# Editing a nanobody against UPF0311 protein KA514_01465

The site on UPF0311 protein KA514_01465, from Cytophagaceae, poses a mixed chemical problem. Its strands place hydrophobic side chains and glycines close to acidic and basic residues, so a binder has to cover nonpolar surface without stranding polar groups.

Target sequence: MELKLFIEAEIILGEVHDLGNRRIVRVMGGKFWSAELNGTILEGGGDWQNILSDGVVEIDTRYTLKTDDGALIYLTNQGLRDGGYMRTFSRFESNDARYAWVNKRLFVSDGAKVDGVVKHKFYEVK

Starting nanobody (VHH): QVQLQESGGGLVQPGGSLRLSCAASGSIDSSFVMGWYRQDPGKGRELVALITYSGLTAYAGSVKGRFTISRDNAKNTVYLEMSSLKPEDTAVYYCNAFSTSDSDDRIDFWGQGTQVTVSS

The two are predicted to dock like this:
Amino acid sequence: MELKLFIEAEIILGEVHDLGNRRIVRVMGGKFWSAELNGTILEGGGDWQNILSDGVVEIDTRYTLKTDDGALIYLTNQGLRDGGYMRTFSRFESNDARYAWVNKRLFVSDGAKVDGVVKHKFYEVK
Amino acid sequence: QVQLQESGGGLVQPGGSLRLSCAASGSIDSSFVMGWYRQDPGKGRELVALITYSGLTAYAGSVKGRFTISRDNAKNTVYLEMSSLKPEDTAVYYCNAFSTSDSDDRIDFWGQGTQVTVSS
């Protein structure tokens, strides 16, 4: 089993709705790229975080990617953040024939908060 | 600590333009996202626009295409260019800065606000 880099992304976070252990963070936009695939992250998504008693954050993020060639790809991204450790299980969905192959693959991500954004590298689990 | 000073508010006619400025001082660095919020009396603050240190921007849907946020990192100053102003844009506009460090403890810094009035 091997990991193959799919895309990288930078995500802009916005308003925070803090209910204590539940924390909802809006996704305001961003960009994603690779050698073959580039585009923008649409506003309207969010991260429905659950903050555990030991300070670990359960990540539950959803947003939509729009490719430069006009396709939509939906992302769900679930995992854990503990300080500088951020790892997720990711799913991508698209009904565009150019990208529908993502529906049949599993992905993982490596993430970090850097320079005012959240950065992710998404890897296909081969 | 970060200190924020807004300027540029005022009275303007519908369809007019206005430019807000916000100078930041203190412990500000590349980890800070800066932006503008606005507030009607008796309501909570509403996000208007955000800008990262590298220049990536986000806008509220109600202002997209009319407002432009920009940032001069050498001066630690953020700007909001407002055009095609409408009476519903009337509000107190607040400059905001927050750091996106790996800590979960987000602390926002706010200016004192500047009044923008669009009179019909």

Numbering runs sequentially along each chain, with no antibody scheme. All structures and binding effects here are computed, and none has been tested experimentally. Each mutant is compared with the working design, the best one up to that point.

## Phe98 to Ile

This CDR3 edit ranks worse. Phe98 only grazes the target's Leu13, and with Ile the model finds no reliable binding arrangement. Losing so light a contact does not readily explain the result.

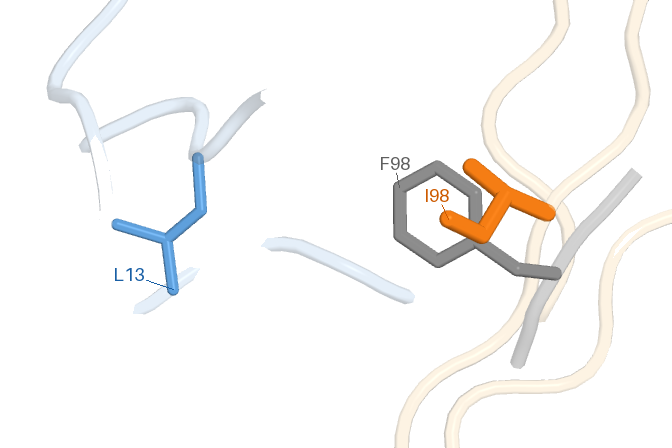
Phe98 to Ile beside target Leu13, with the old side chain gray, the new one orange and target residues blue. The close-ups each come from a single predicted structure, whose polar contacts are dashed; the text goes by what most predictions agree on, which may be fewer bonds.

## Phe98 to Tyr

Predicted binding is improved with Tyr, and this mutant becomes the working design. The ring stays, and the marginal contact becomes a hydrogen bond to the backbone of target Leu13. The added hydroxyl may help, although one comparison cannot show how much the bond itself matters.

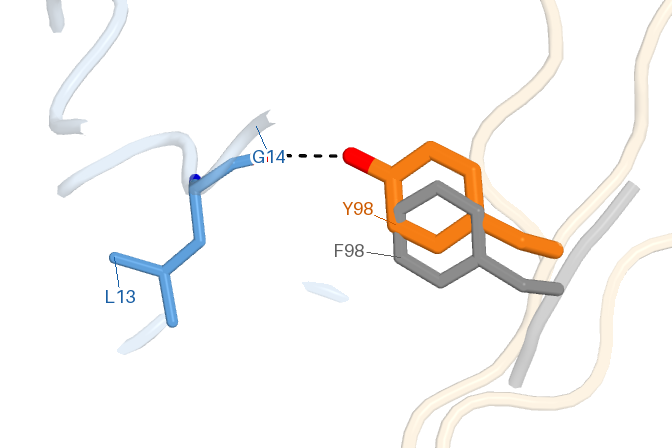
Phe98 to Tyr, with target Leu13 and Gly14.

## Ser30 to Asp

Asp at this CDR1 position ranks far worse. In the working design, Ser30 hydrogen-bonds to target Asp115, whereas the mutant cannot be placed with confidence. The edit swaps a donor for a carboxylate beside another carboxylate, so repulsion plausibly compounds the loss of the bond.

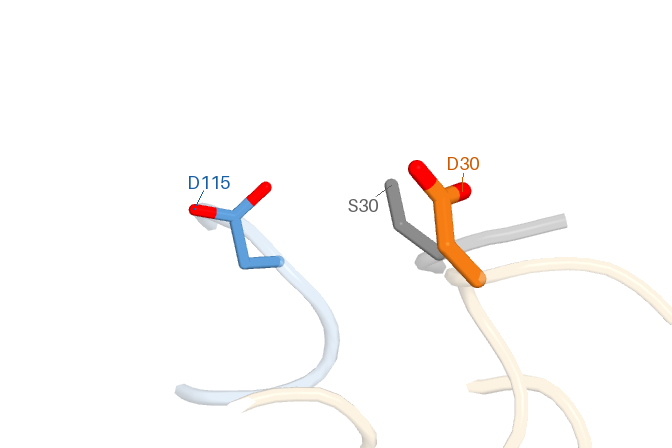
Ser30 to Asp, with target Asp115.

## Ser30 to Gly

The modelled interaction gets weaker with Gly. The hydrogen bond to target Asp115 gives way to a faint contact. Since Gly brings no charge, the missing hydroxyl may itself be costly, though added loop flexibility could also contribute.

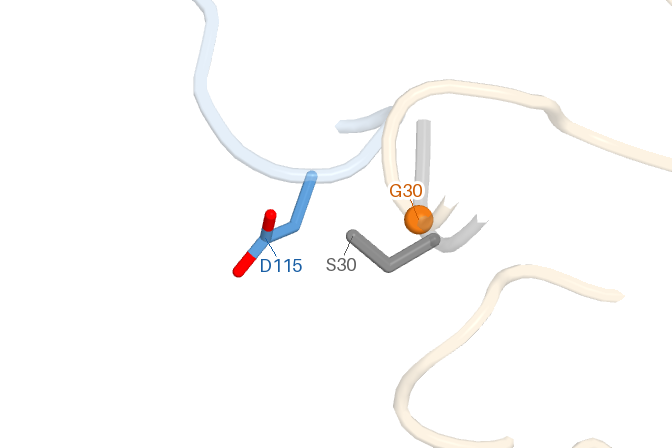
Ser30 to Gly, with target Asp115.

## Leu56 to Ser

Predicted binding is essentially unchanged by this CDR2 edit, so Leu stays. Leu56 rests against target Ile12 and Gly30. Ser keeps the Ile12 contact, loses Gly30 and hydrogen-bonds to target Glu10, apparently an even trade of nonpolar coverage for a polar contact.

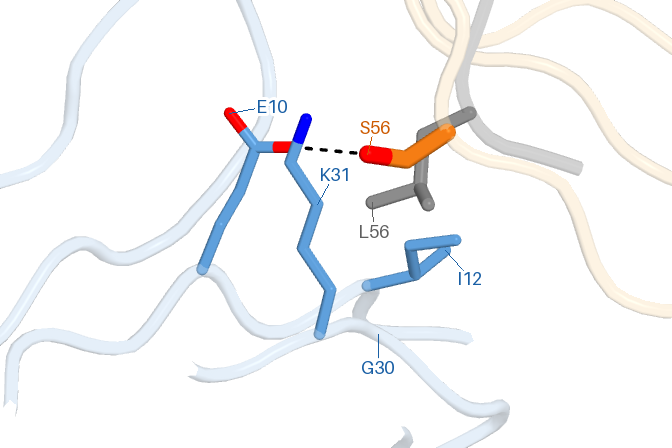
Leu56 to Ser, with target Glu10, Ile12, Gly30 and Lys31.

## Ser30 to Tyr

This mutant ranks worse. Tyr has a hydroxyl, but it only brushes target Asp115, probably because the ring holds that group too far out to reproduce serine's hydrogen bond. Ser30 stays, having outranked acidic, minimal and aromatic replacements.

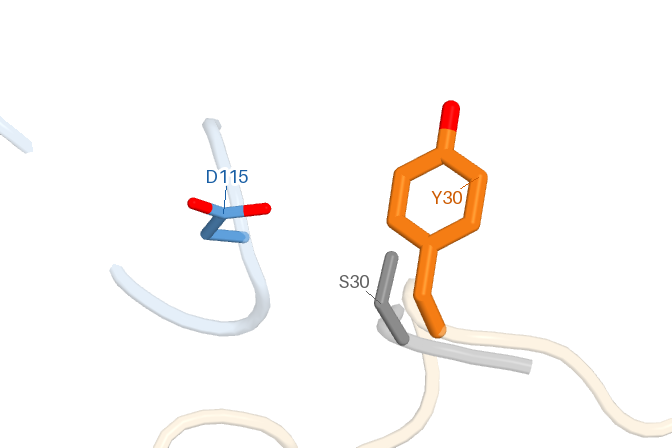
Ser30 to Tyr, with target Asp115.

## Leu56 to Trp

Trp sharply reduces predicted binding. Where Leu lies against target Ile12 and Gly30, the mutant yields no dependable complex. As the smaller Ser is tolerated, the likely trouble is fitting a broad, rigid indole against these strands.

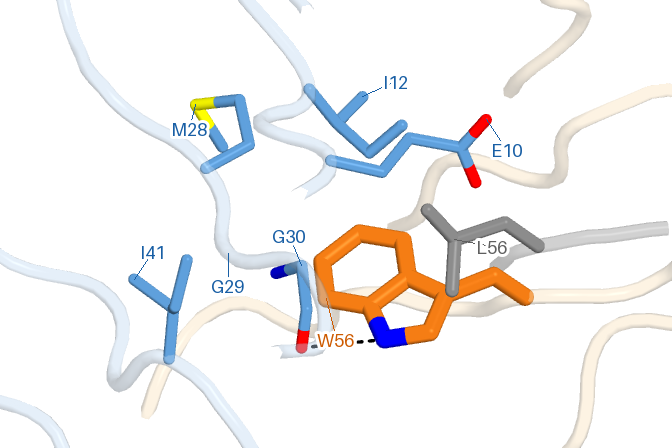
Leu56 to Trp, with target Glu10, Ile12, Met28, Gly29 and Gly30.

## Asp104 to Trp

This CDR3 mutant ranks about the same and is not kept. Asp104 forms salt bridges with target Arg23, Arg81 and Lys113. Trp gives these up and lies against target Leu13, Arg81, Met86, Lys113 and Val118. Basic side chains have long nonpolar stems, and covering these and their hydrophobic neighbours may offset the lost charge pairing.

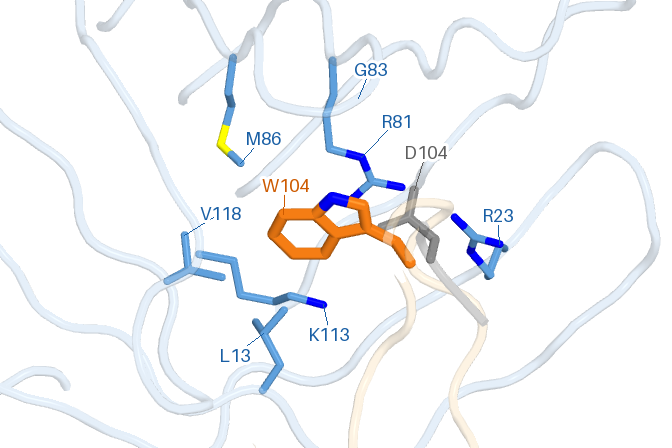
Asp104 to Trp, with target Leu13, Arg23, Arg81, Met86, Lys113 and Val118.

## Leu50 to Lys

The modelled interaction gets much weaker with Lys at this CDR2 position. Leu50 sits against target Met28, and the mutant has no convincing bound arrangement. Lys probably fits this nonpolar spot poorly, both in shape and because burying its charge is expensive.

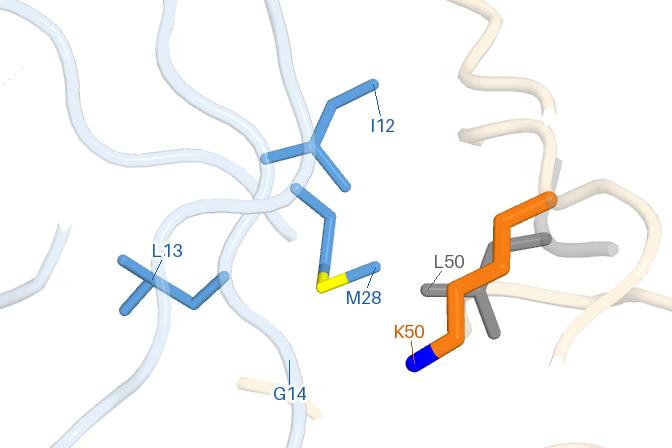
Leu50 to Lys, with target Ile12, Leu13, Gly14 and Met28.

## Leu56 to Met

Met leaves predicted binding about where it was, and Leu is retained. Met keeps target Ile12 and Gly30 and also reaches Glu10, Lys31 and Val117. Elsewhere, binder Tyr37 meets target Glu15, and binder Thr100 touches target Gly116 and hydrogen-bonds to its backbone, while binder Asp104 loses its packing against target Arg23. A flexible chain seems to fit where Trp does not, but the wider footprint brings no gain.

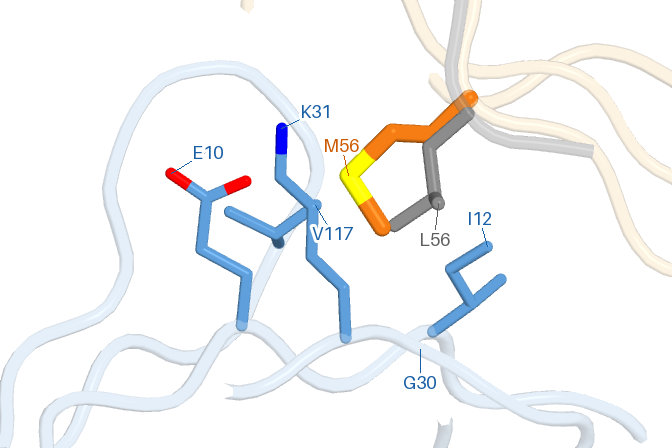
Leu56 to Met, with target Glu10, Ile12, Gly30, Lys31 and Val117.

## Tyr98 to Ala

Ala ranks about level with Tyr, which stays in the working design. The hydrogen bond to the target's Leu13 backbone disappears, and Ala makes no lasting contact. That bond is therefore dispensable in the model, and the contacts do not explain why Ala is tolerated while Phe and Ile fare worse than Tyr.

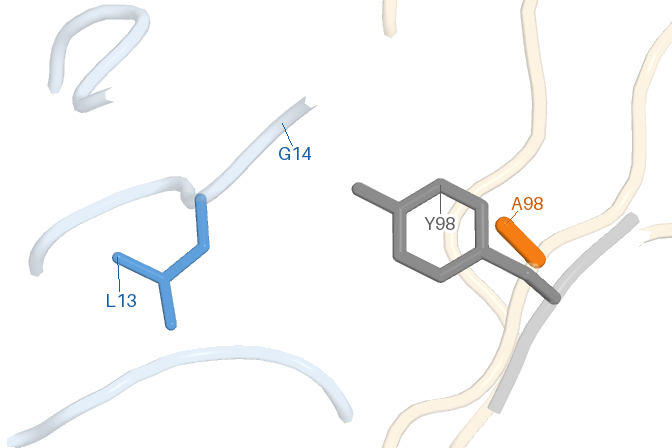
Tyr98 to Ala, with target Leu13 and Gly14.

## Leu50 to Phe

Predicted binding is greatly reduced with Phe. In place of leucine's contact with target Met28, there is no trustworthy placement of the binder. Phe is hydrophobic, so charge cannot account for both outcomes here. The spot more likely needs leucine's compact, branched shape.

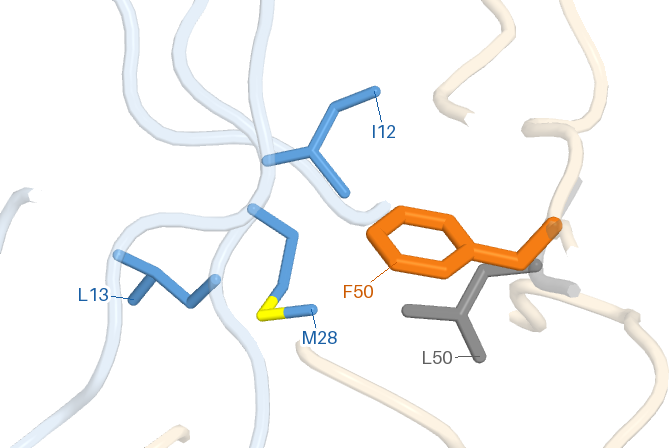
Leu50 to Phe, with target Ile12, Leu13 and Met28.

## Thr52 to Ala

The modelled interaction gets stronger, and this CDR2 edit joins Tyr98 in the working design. Thr52 presses against target Ile12 and Val117, whereas Ala only skims these and Asp115. Its neighbours shift: binder Val33 and Leu50 now reach target Ile12, binder Tyr53 meets target Asp115, and binder Leu56 loses Ile12. Trimming the side chain may let the surrounding residues settle more snugly.

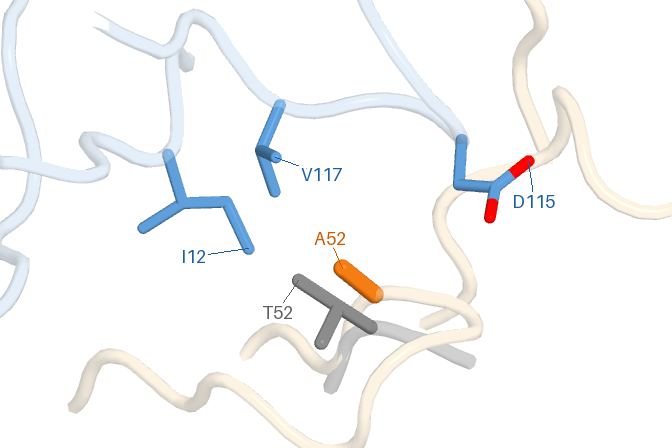
Thr52 to Ala, with target Ile12, Asp115 and Val117.

## Ala58 to Val

This CDR2 mutant ranks far better and becomes the working design. Ala58 touches only target Met28, while Val spans Ile12, Met28 and Gly29, suggesting that its extra methyl groups fill spare nonpolar space.

The wider interface changes too. Binder Ala52 settles onto target Ile12, and backbone-to-backbone hydrogen bonds join binder Ser30 to target Gly116 and binder Tyr53 to target Asp115. Binder Ser30 loses its earlier bond to Asp115, framework Leu47 leaves Met28, and binder Asp104 loses its salt bridge to Arg81. The gain may thus reflect reseating as well as local packing.

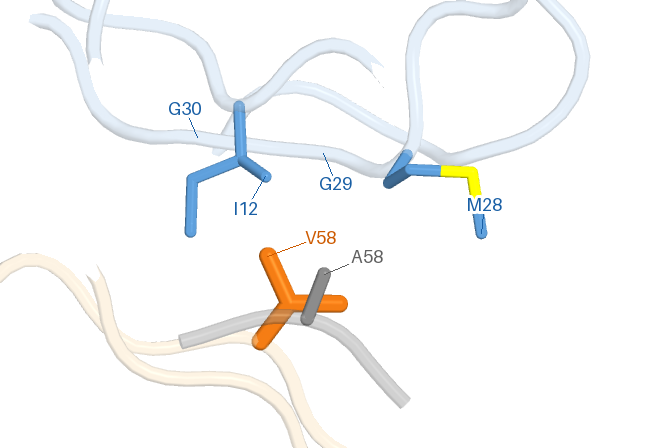
Ala58 to Val, with target Ile12, Met28, Gly29 and Gly30.

## Ser103 to Asp

Predicted binding is practically unchanged, so Ser remains. Neither residue at this CDR3 position holds a persistent contact with the target, leaving the added charge without an evident partner.

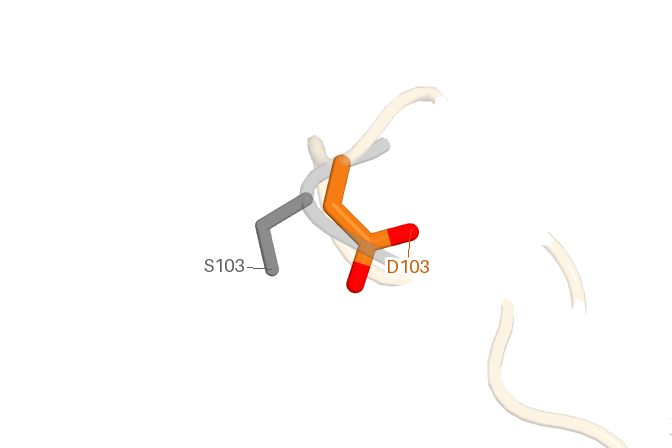
Ser103 to Asp, with no target residue near enough to draw.

## The final design and what this target asks for

The best design carries Thr52 to Ala, Ala58 to Val and Phe98 to Tyr. It ranks far better than the start, with a confidently modelled interface.

Final sequence: QVQLQESGGGLVQPGGSLRLSCAASGSIDSSFVMGWYRQDPGKGRELVALIAYSGLTVYAGSVKGRFTISRDNAKNTVYLEMSSLKPEDTAVYYCNAYSTSDSDDRIDFWGQGTQVTVSS

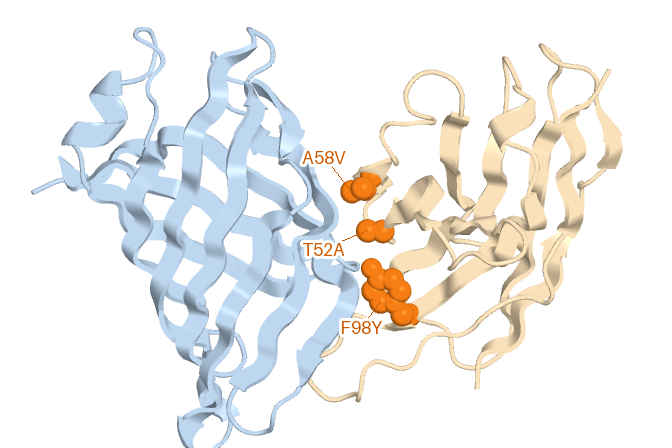
The final complex, with the target pale blue, the binder pale orange and the changed side chains as orange spheres.

The predictions favor compact nonpolar side chains around target Ile12 and Met28. Binder Val33, Leu50, Ala52, Leu56 and Val58 all contact Ile12, with Leu50 and Val58 also covering Met28. Position 52 prefers Ala to Thr, and 58 prefers Val to Ala, as tested with Ala52 present. Position 56 also accepts Ser or Met.

Backbone hydrogen bonds border this core. Binder Ser30, Tyr53 and Ser54 pair with the target's Asp115–Gly116 loop, while Tyr98 and Arg106 bond to the backbone of target Leu13 and Gly14. Ser is the favored residue at 30, and Tyr suits 98, although Ala does about as well.

In the final model, binder Asp102 supplies the salt bridges to target Arg23, Arg81 and Lys113, and the Thr100 backbone bonds to Lys113. Neither position is varied here, so their importance remains untested.

The predictions argue against Lys or Phe at 50, Trp at 56, Ile at 98, and Gly, Tyr or especially Asp at 30.